Student: The target is a DUF5680 domain-containing protein from the Parcubacteria group.

Target sequence: MEFVIEERNKIKAFFFKSMLNGWASNYKKIKISRMPNYKAIQFTEGNLYSLDNYCVSSGSKKSAGTTTIWEDGIVQWIMFFGGFYKKEVISFLKEALMKNYQQGIFLGGRGPEFYRNSSLIYENKVTKNEFEDFDGREEIKDANSGKILGYHKYSGMSLY

Starting minibinder sequence: QEELTEEERFQRAHKQFMEGYEEALKAGGEDFSKMFSEAFKKFVEAIAAADGEDIDDLYYMFFN

Predicted complex (target, then binder):
Amino acid sequence: MEFVIEERNKIKAFFFKSMLNGWASNYKKIKISRMPNYKAIQFTEGNLYSLDNYCVSSGSKKSAGTTTIWEDGIVQWIMFFGGFYKKEVISFLKEALMKNYQQGIFLGGRGPEFYRNSSLIYENKVTKNEFEDFDGREEIKDANSGKILGYHKYSGMSLY
Amino acid sequence: QEELTEEERFQRAHKQFMEGYEEALKAGGEDFSKMFSEAFKKFVEAIAAADGEDIDDLYYMFFN
């Protein structure tokens, strides 16, 4: 249906805006009293609202969470993710993600299929890549040794 | 010159990060990753200073 495609495109465009601008529009971390160790980043534009809600284990530094989008208070879309990245590669992870976020390229909501610099390799293997129904896995490896330095698994779906 | 609110400090830091990102894009090629890393590090440092948080712990907040 043409309406369903227009709604999908609106939510998808908002997803990229929230990924690029979430920290700027809401500097306060939201703490939900019944979800200890969780942190949240929210972003709002008009009647669209996103919440990136996740936990990070203080011991293992593993993380897991969701990105959820509402329109007029009605949940429309959700992505689930989890994994681990060494602190030293998080800047490179962000670098890879920004390539796709800045260009509005949807590959499981993550970075390019392949991206590297002199020392690190990012790979994103998307198993199914519909904005309304997707899943995959990303990794960062040491470019010289091939040692895995982190990974994220993800999946998502429309809820309308 | 007025005192910046915490929100204004975050918005300023994010603006400076996006400016650094744009400079990295203009440079491109071999310099992009280094310039990006420097801009991102400055951004995390600015948030840590404004928020009083440990810089190392802040890195783990940028999985998205």

All structures and binding effects here are computed predictions, with no experimental test behind them.

The first candidate is L58I, in binder helix 3, where L58 has no consistent target contact. What is its predicted impact on binding strength?

Tutor: Predicted binding strength increases, and L58I is carried forward. I58 makes no lasting contact either, so the contacts do not explain the gain.

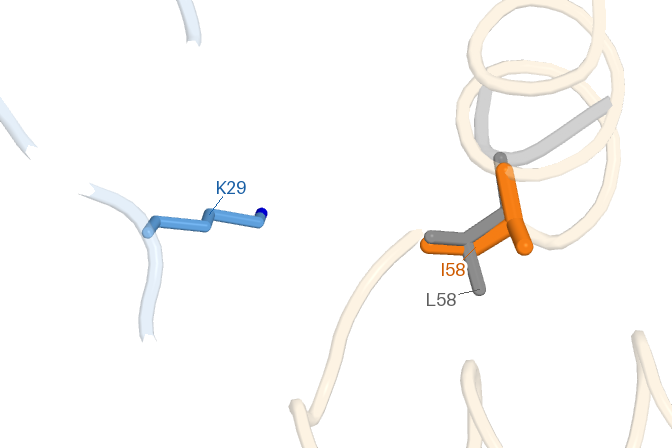
L58I is shown with target K29, with the old side chain gray, the new one orange and the target residue blue. In every panel, a dashed line is a polar contact in that particular model; only those that persist from model to model count as bonds in the text.

Student: Y59, also in helix 3, rests against target K87 and I90. Is the modelled effect of Y59L on affinity positive, negative, or null?

Tutor: Roughly null in the prediction, so Y59 stays. Leucine reaches the same partners, and binder F62 gains contact with target K94. A nonpolar side chain may be enough here, without the ring or hydroxyl.

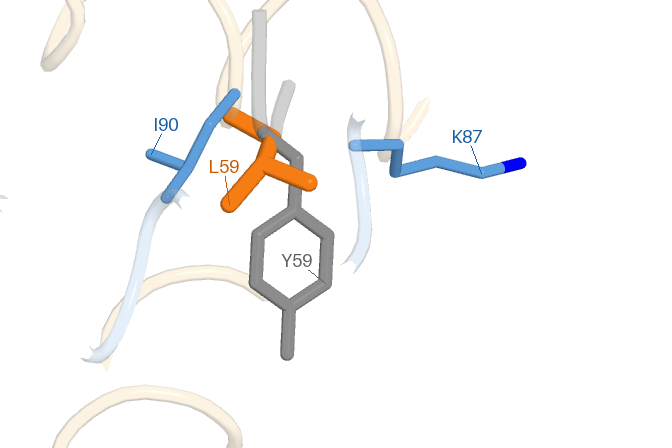
Y59L is shown with target K87 and I90.

Student: F62, near the end of helix 3, lies against target W23. Does F62N reduce predicted affinity?

Tutor: Yes, it is predicted to, so F62 is kept. Asparagine only grazes target D52, F81 and H152, and neighboring binder residues lose some contacts and gain others. A small amide is probably a poor replacement for an aromatic ring against tryptophan.

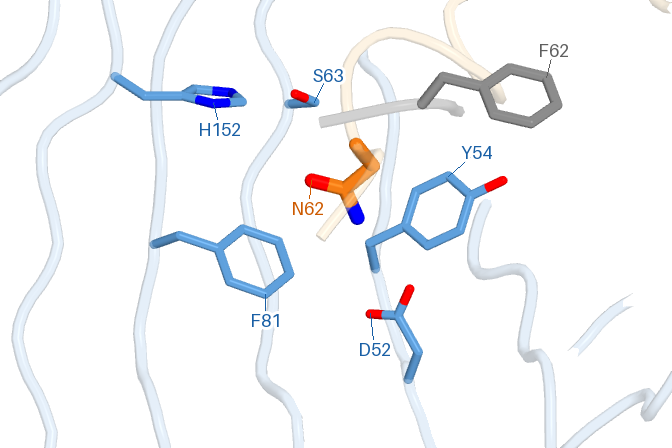
F62N is shown with target D52, F81 and H152, with the old binder laid onto the new pose.

Student: The next candidate combines F10W, D56E and M61K. F10 in helix 1 contacts target Y27. In helix 3, D56 forms a salt bridge with target K87, and M61 brushes target Y27, K29 and Y54. Does this compromise predicted binding relative to the best design so far?

Tutor: Yes, severely, and all three are dropped. The model cannot place the binder reliably. A lysine near target K29 might be repelled, but no single mutation can be blamed.

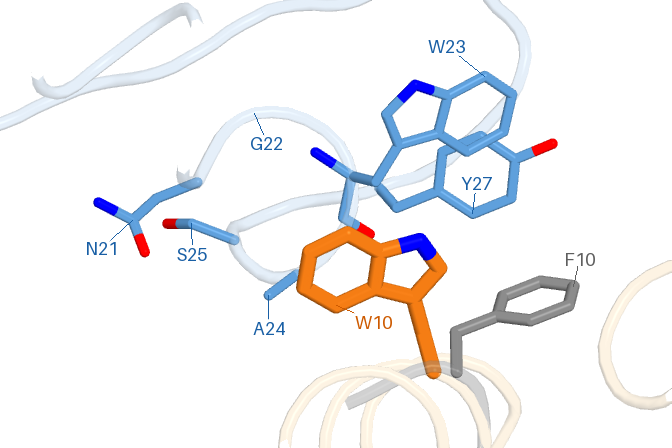
F10W is shown with target W23, A24 and Y27, with the variant laid onto the earlier pose.

Student: Now take Y21I, D56Y and F63W together. Y21 in helix 1 contacts target M98 and Q102, and D56 pairs with target K87. F63 in helix 3 meets target S63, Y85 and I90, while its backbone hydrogen-bonds to target R110. For predicted binding, does the set help, hurt, or stay neutral?

Tutor: It hurts greatly, leaving no dependable modelled arrangement, and none is kept. Losing a ring, removing a charge and adding bulk could each contribute.

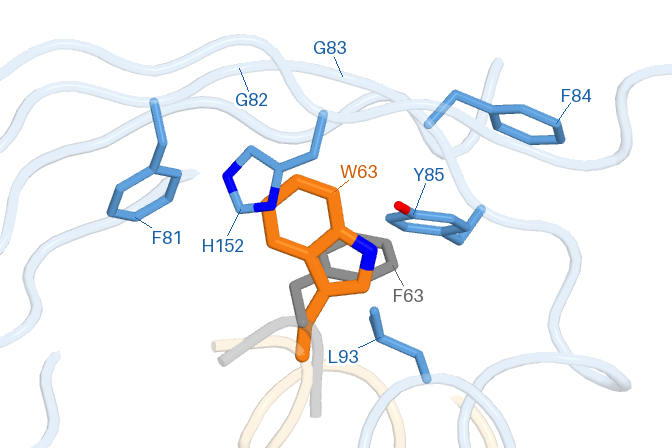
F63W is shown with target F81, Y85 and H152.

Student: D57 in helix 3 only skims target K61. What consequence is D57Y expected to have for binding?

Tutor: Predicted binding becomes much weaker, so D57 remains. The binder's placement is uncertain, and the faint original contact hardly explains so large a loss. Perhaps a small acid suits this lysine-rich region better than a bulky neutral ring.

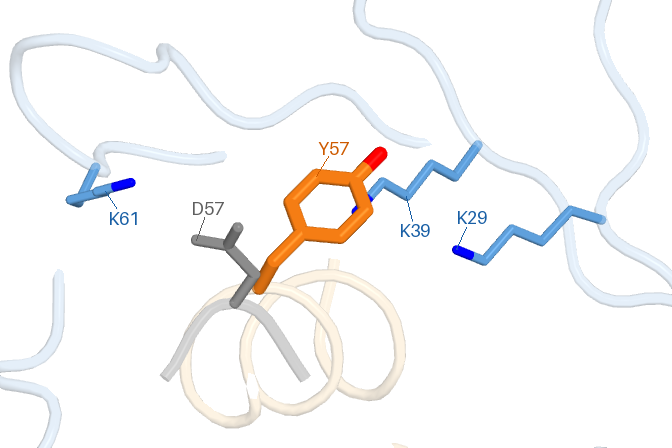
D57Y is shown with target K29, K39 and K61, with the variant laid onto the earlier pose.

Student: Binder F63 sits against target S63, Y85 and I90, with its backbone bonded to target R110. What impact does F63Q have on computed binding strength?

Tutor: Computed strength increases, and F63Q joins L58I. Glutamine keeps those three packing partners and adds hydrogen bonds to the backbone of target K61 and Y85. Its own backbone now bonds to target H152, and binder N64 gains contact with target Y54. The amide likely satisfies polar backbone groups that a phenyl ring cannot, while its methylene groups still pack.

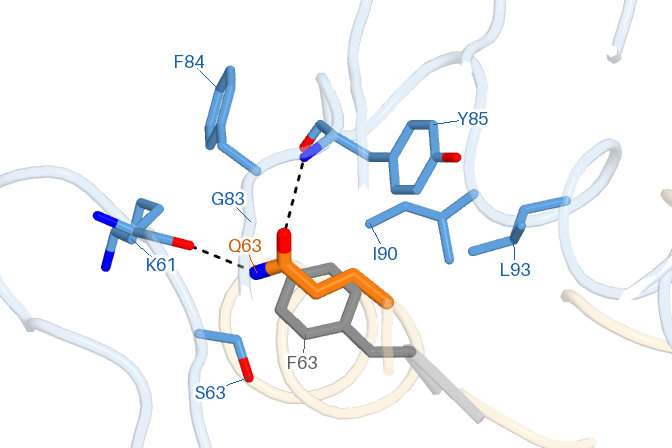
F63Q is shown with target K61, S63, Y85 and I90.

Student: Next come F36K, Q63A and N64Y. F36 in helix 2 contacts target K94, E95 and M98, and Q63 makes the bonds just described. The terminal N64 touches target Y54, F81 and H152, with a backbone bond to target R110. Is the predicted effect on affinity positive, negative, or null?

Tutor: Strongly negative, with no trustworthy modelled complex, so the set is discarded. Alanine cannot make glutamine's side-chain bonds, and lysine brings positive charge near target K94, but the three mutations' effects cannot be separated.

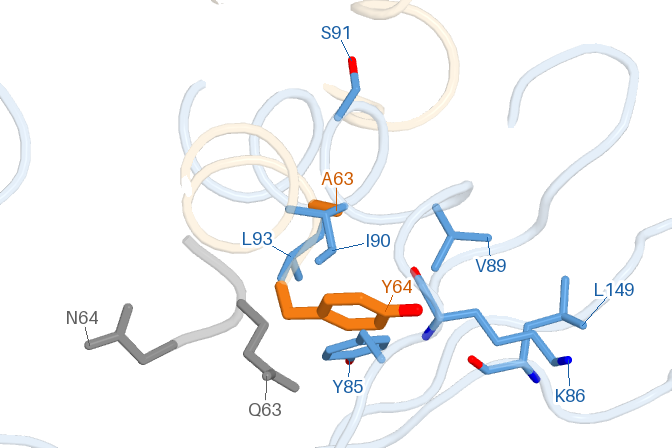
Q63A and N64Y are shown with target Y85, I90 and L93, with the variant laid onto the earlier pose.

Student: N64G removes the binder side chain that meets target Y54, F81 and H152. Does it reduce modelled affinity?

Tutor: Yes, modelled affinity falls, and N64 stays. Glycine retains only the backbone bond to target R110. Binder Q63 also bonds to that arginine but loses contact with target S63. Lost packing and a floppier terminus are plausible causes.

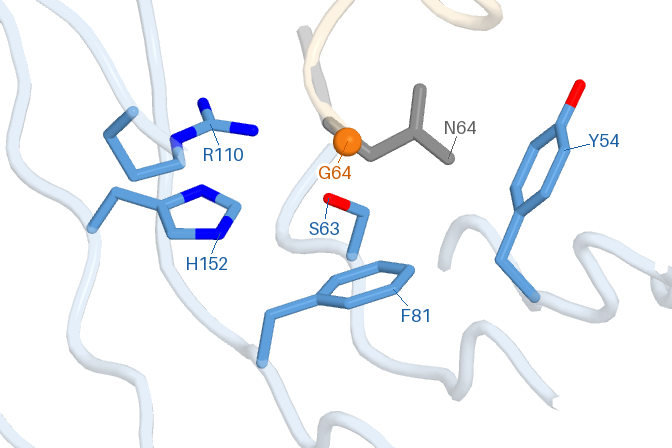
N64G is shown with target Y54, F81, R110 and H152.

Student: Y60 in helix 3 leans on target K61, K87 and I90. Does Y60F compromise predicted binding relative to the best design so far?

Tutor: No, the predictions roughly match, so Y60 is retained. Phenylalanine keeps the same partners, although some contacts change elsewhere. The ring seems to matter more than the hydroxyl, probably by covering the isoleucine and the lysines' hydrocarbon stems.

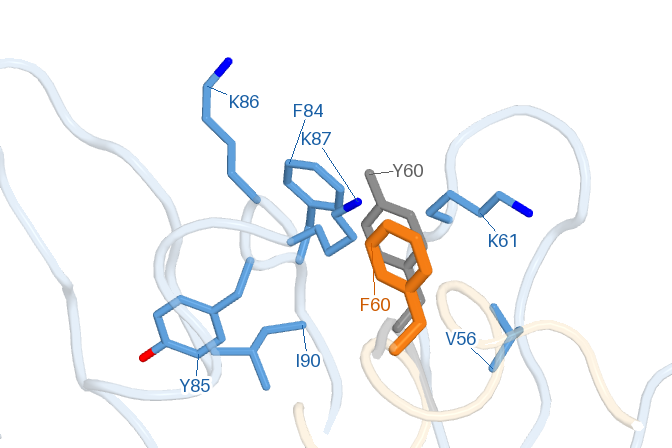
Y60F is shown with target K61, K87 and I90.

Student: Consider F40Q, I58W and Q63W. F40 in helix 2 contacts target S91 and K94, I58 has no regular partner, and Q63 bonds to the backbone of target K61 and Y85. Is this candidate predicted to help, hurt, or be neutral?

Tutor: It is predicted to hurt badly and is set aside. No reliable placement emerges. The tryptophans may crowd their surroundings, and F40Q gives up an aromatic surface, but the cause is unresolved.

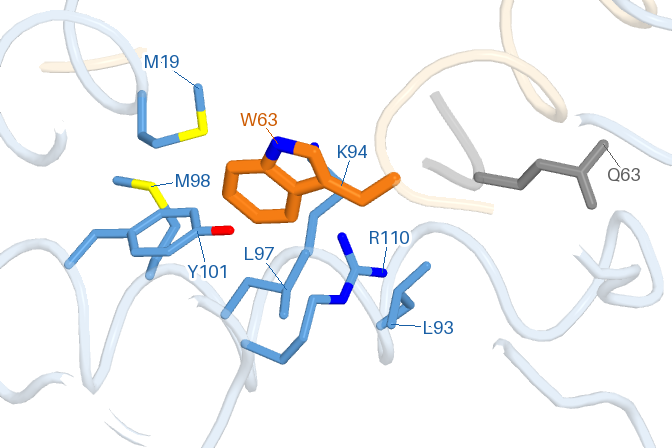
Q63W is shown with target L93, K94 and L97, with the variant laid onto the earlier pose.

Student: Binder Y21 lies across target M98 and Q102. What consequence does Y21E have for modelled binding?

Tutor: Modelled binding becomes weaker, so Y21 stays. Glutamate hydrogen-bonds to target Q102 but no longer covers target M98. The new bond apparently does not repay the lost ring packing.

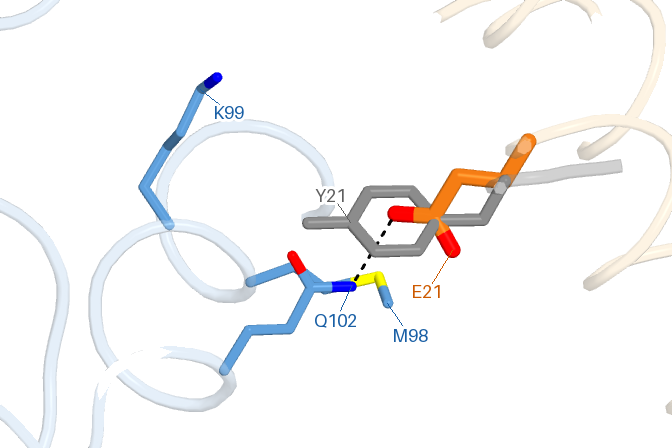
Y21E is shown with target M98, K99 and Q102.

Student: E6, early in helix 1, has only a glancing contact with target K29. How does E6H affect predicted binding strength?

Tutor: Predicted strength is essentially unaffected, and the mutation is not adopted. Histidine finds no stable partner, which suggests a peripheral position.

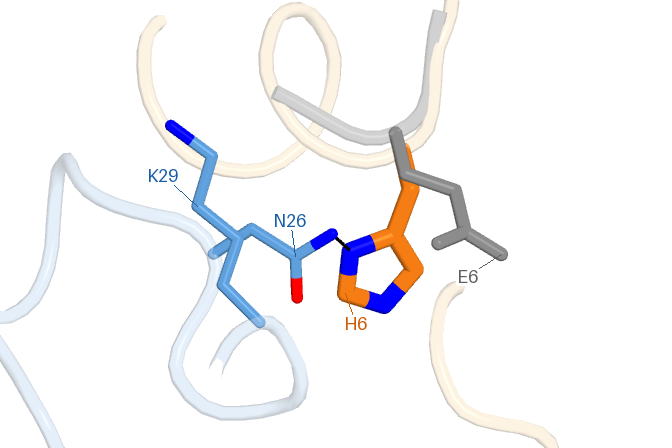
E6H is shown with target N26 and K29.

Student: Another candidate combines E6V, S33H and N64H. E6 grazes target K29, and S33 in helix 2 hydrogen-bonds to target E95. N64 meets target Y54, F81, H152 and R110. Is the computed effect on affinity positive, negative, or null?

Tutor: The computed effect is positive, and all three are carried forward. V6 only brushes target N26. H33 keeps a hydrogen bond to target E95 and adds packing against it and target N117. H64 retains target Y54 and F81 but loses the other partners. Elsewhere, binder E7 reaches target N26 and binder F40 reaches target I90, while binder E53 loses a salt bridge to target K39. The extra packing by H33 may contribute, but no candidate isolates it.

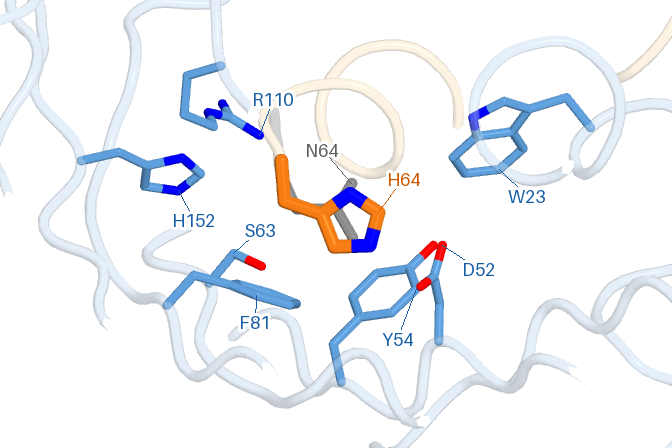
N64H is shown with target Y54, F81, R110 and H152.

Student: Y21A trims the binder ring on target M98 and Q102 down to a methyl group. Does it reduce predicted affinity?

Tutor: Yes, predicted affinity drops sharply, and Y21 is kept. The model no longer settles on a bound position. Together with Y21E, this suggests that the tyrosine is an anchor, which glutamate partly replaces and alanine is too short to replace.

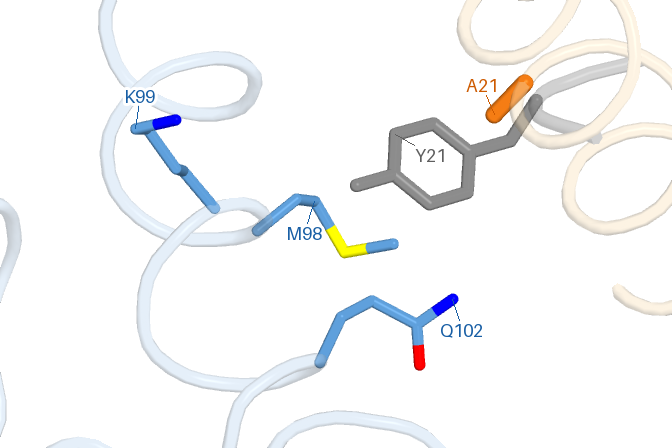
Y21A is shown with target M98, K99 and Q102, with the variant laid onto the earlier pose.

Student: E53, in the loop before helix 3, now lies against target K28 and forms a salt bridge with it. Does E53D compromise expected binding relative to the best design so far?

Tutor: Yes, expected binding is far worse, so E53 remains. Aspartate holds no persistent contact, and the binder shifts. Binder H33 and D56 lose packing against target E95 and K87 respectively, and binder D57 loses its salt bridge to target K61. The charge is unchanged, so reach is the likely issue: aspartate is one methylene shorter.

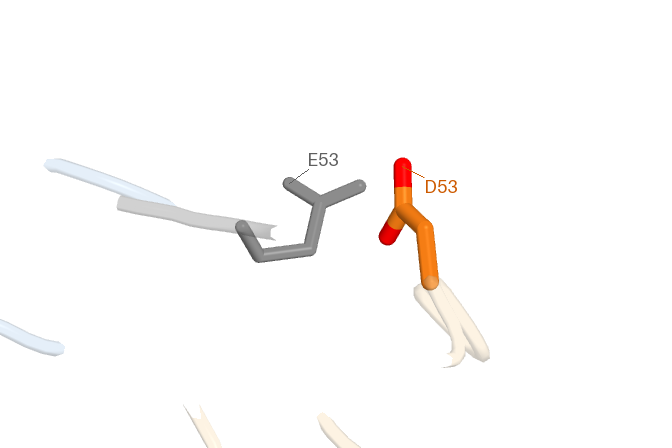
E53D is shown with the old binder laid onto the new pose and no target residue close enough to draw.

Student: The binder's terminal H64 rests on target Y54 and F81. How does H64W rate for predicted binding: helpful, harmful, or neutral?

Tutor: Harmful in the prediction, so H64 stays. Tryptophan contacts and hydrogen-bonds to target D52 and keeps target F81, but leaves target Y54. Since glycine also loses that tyrosine and fares worse, a medium-sized side chain may fit best.

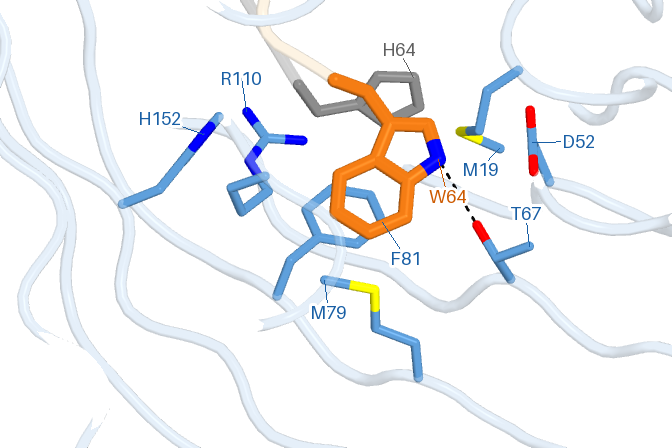
H64W is shown with target D52, F81 and H152.

Student: Which design is best overall?

Tutor: The one carrying E6V, S33H, L58I, F63Q and N64H. It is predicted to bind far better than the start, and its interface is modelled with confidence.

Final sequence: QEELTVEERFQRAHKQFMEGYEEALKAGGEDFHKMFSEAFKKFVEAIAAADGEDIDDIYYMFQH

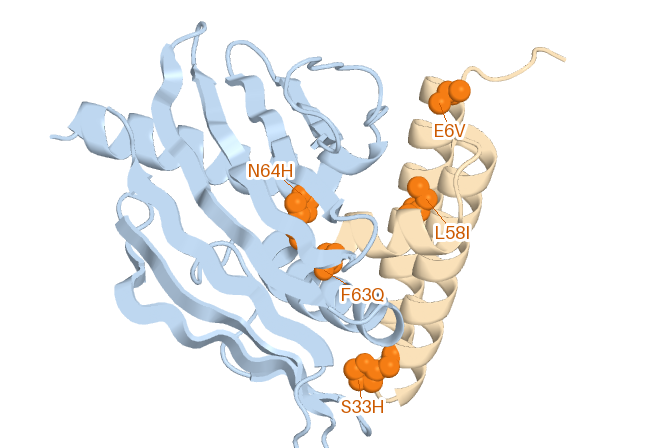
The final complex is shown with the target pale blue, the binder pale orange and the side chains that differ from the start as orange spheres.

Student: What does this target want from a binder?

Tutor: The predictions favor aromatic packing combined with well-placed polar groups. The clearest aromatic cases are binder Y21 on target M98 and Q102, and binder F62 on target W23 and K94. Binder F10, F36 and F40 also line the interface, though they are only mutated in combinations. Against target K87 and I90, nonpolar surface seems sufficient: binder position 59 accepts tyrosine or leucine, and 60 accepts tyrosine or phenylalanine.

Near the binder's end, the predictions favor isoleucine at 58, glutamine at 63 to bond with the target backbone, and a medium-sized residue at 64 against target Y54 and F81. Histidines at 33 and 64 are supported only as part of a joint change. Acidic binder residues E53, D56 and D57 complement target K28, K87 and K61.

The predictions disfavor replacing the rings at binder positions 21 and 62 with small or polar groups, shortening E53, putting tyrosine at 57, and ending the chain with glycine or tryptophan.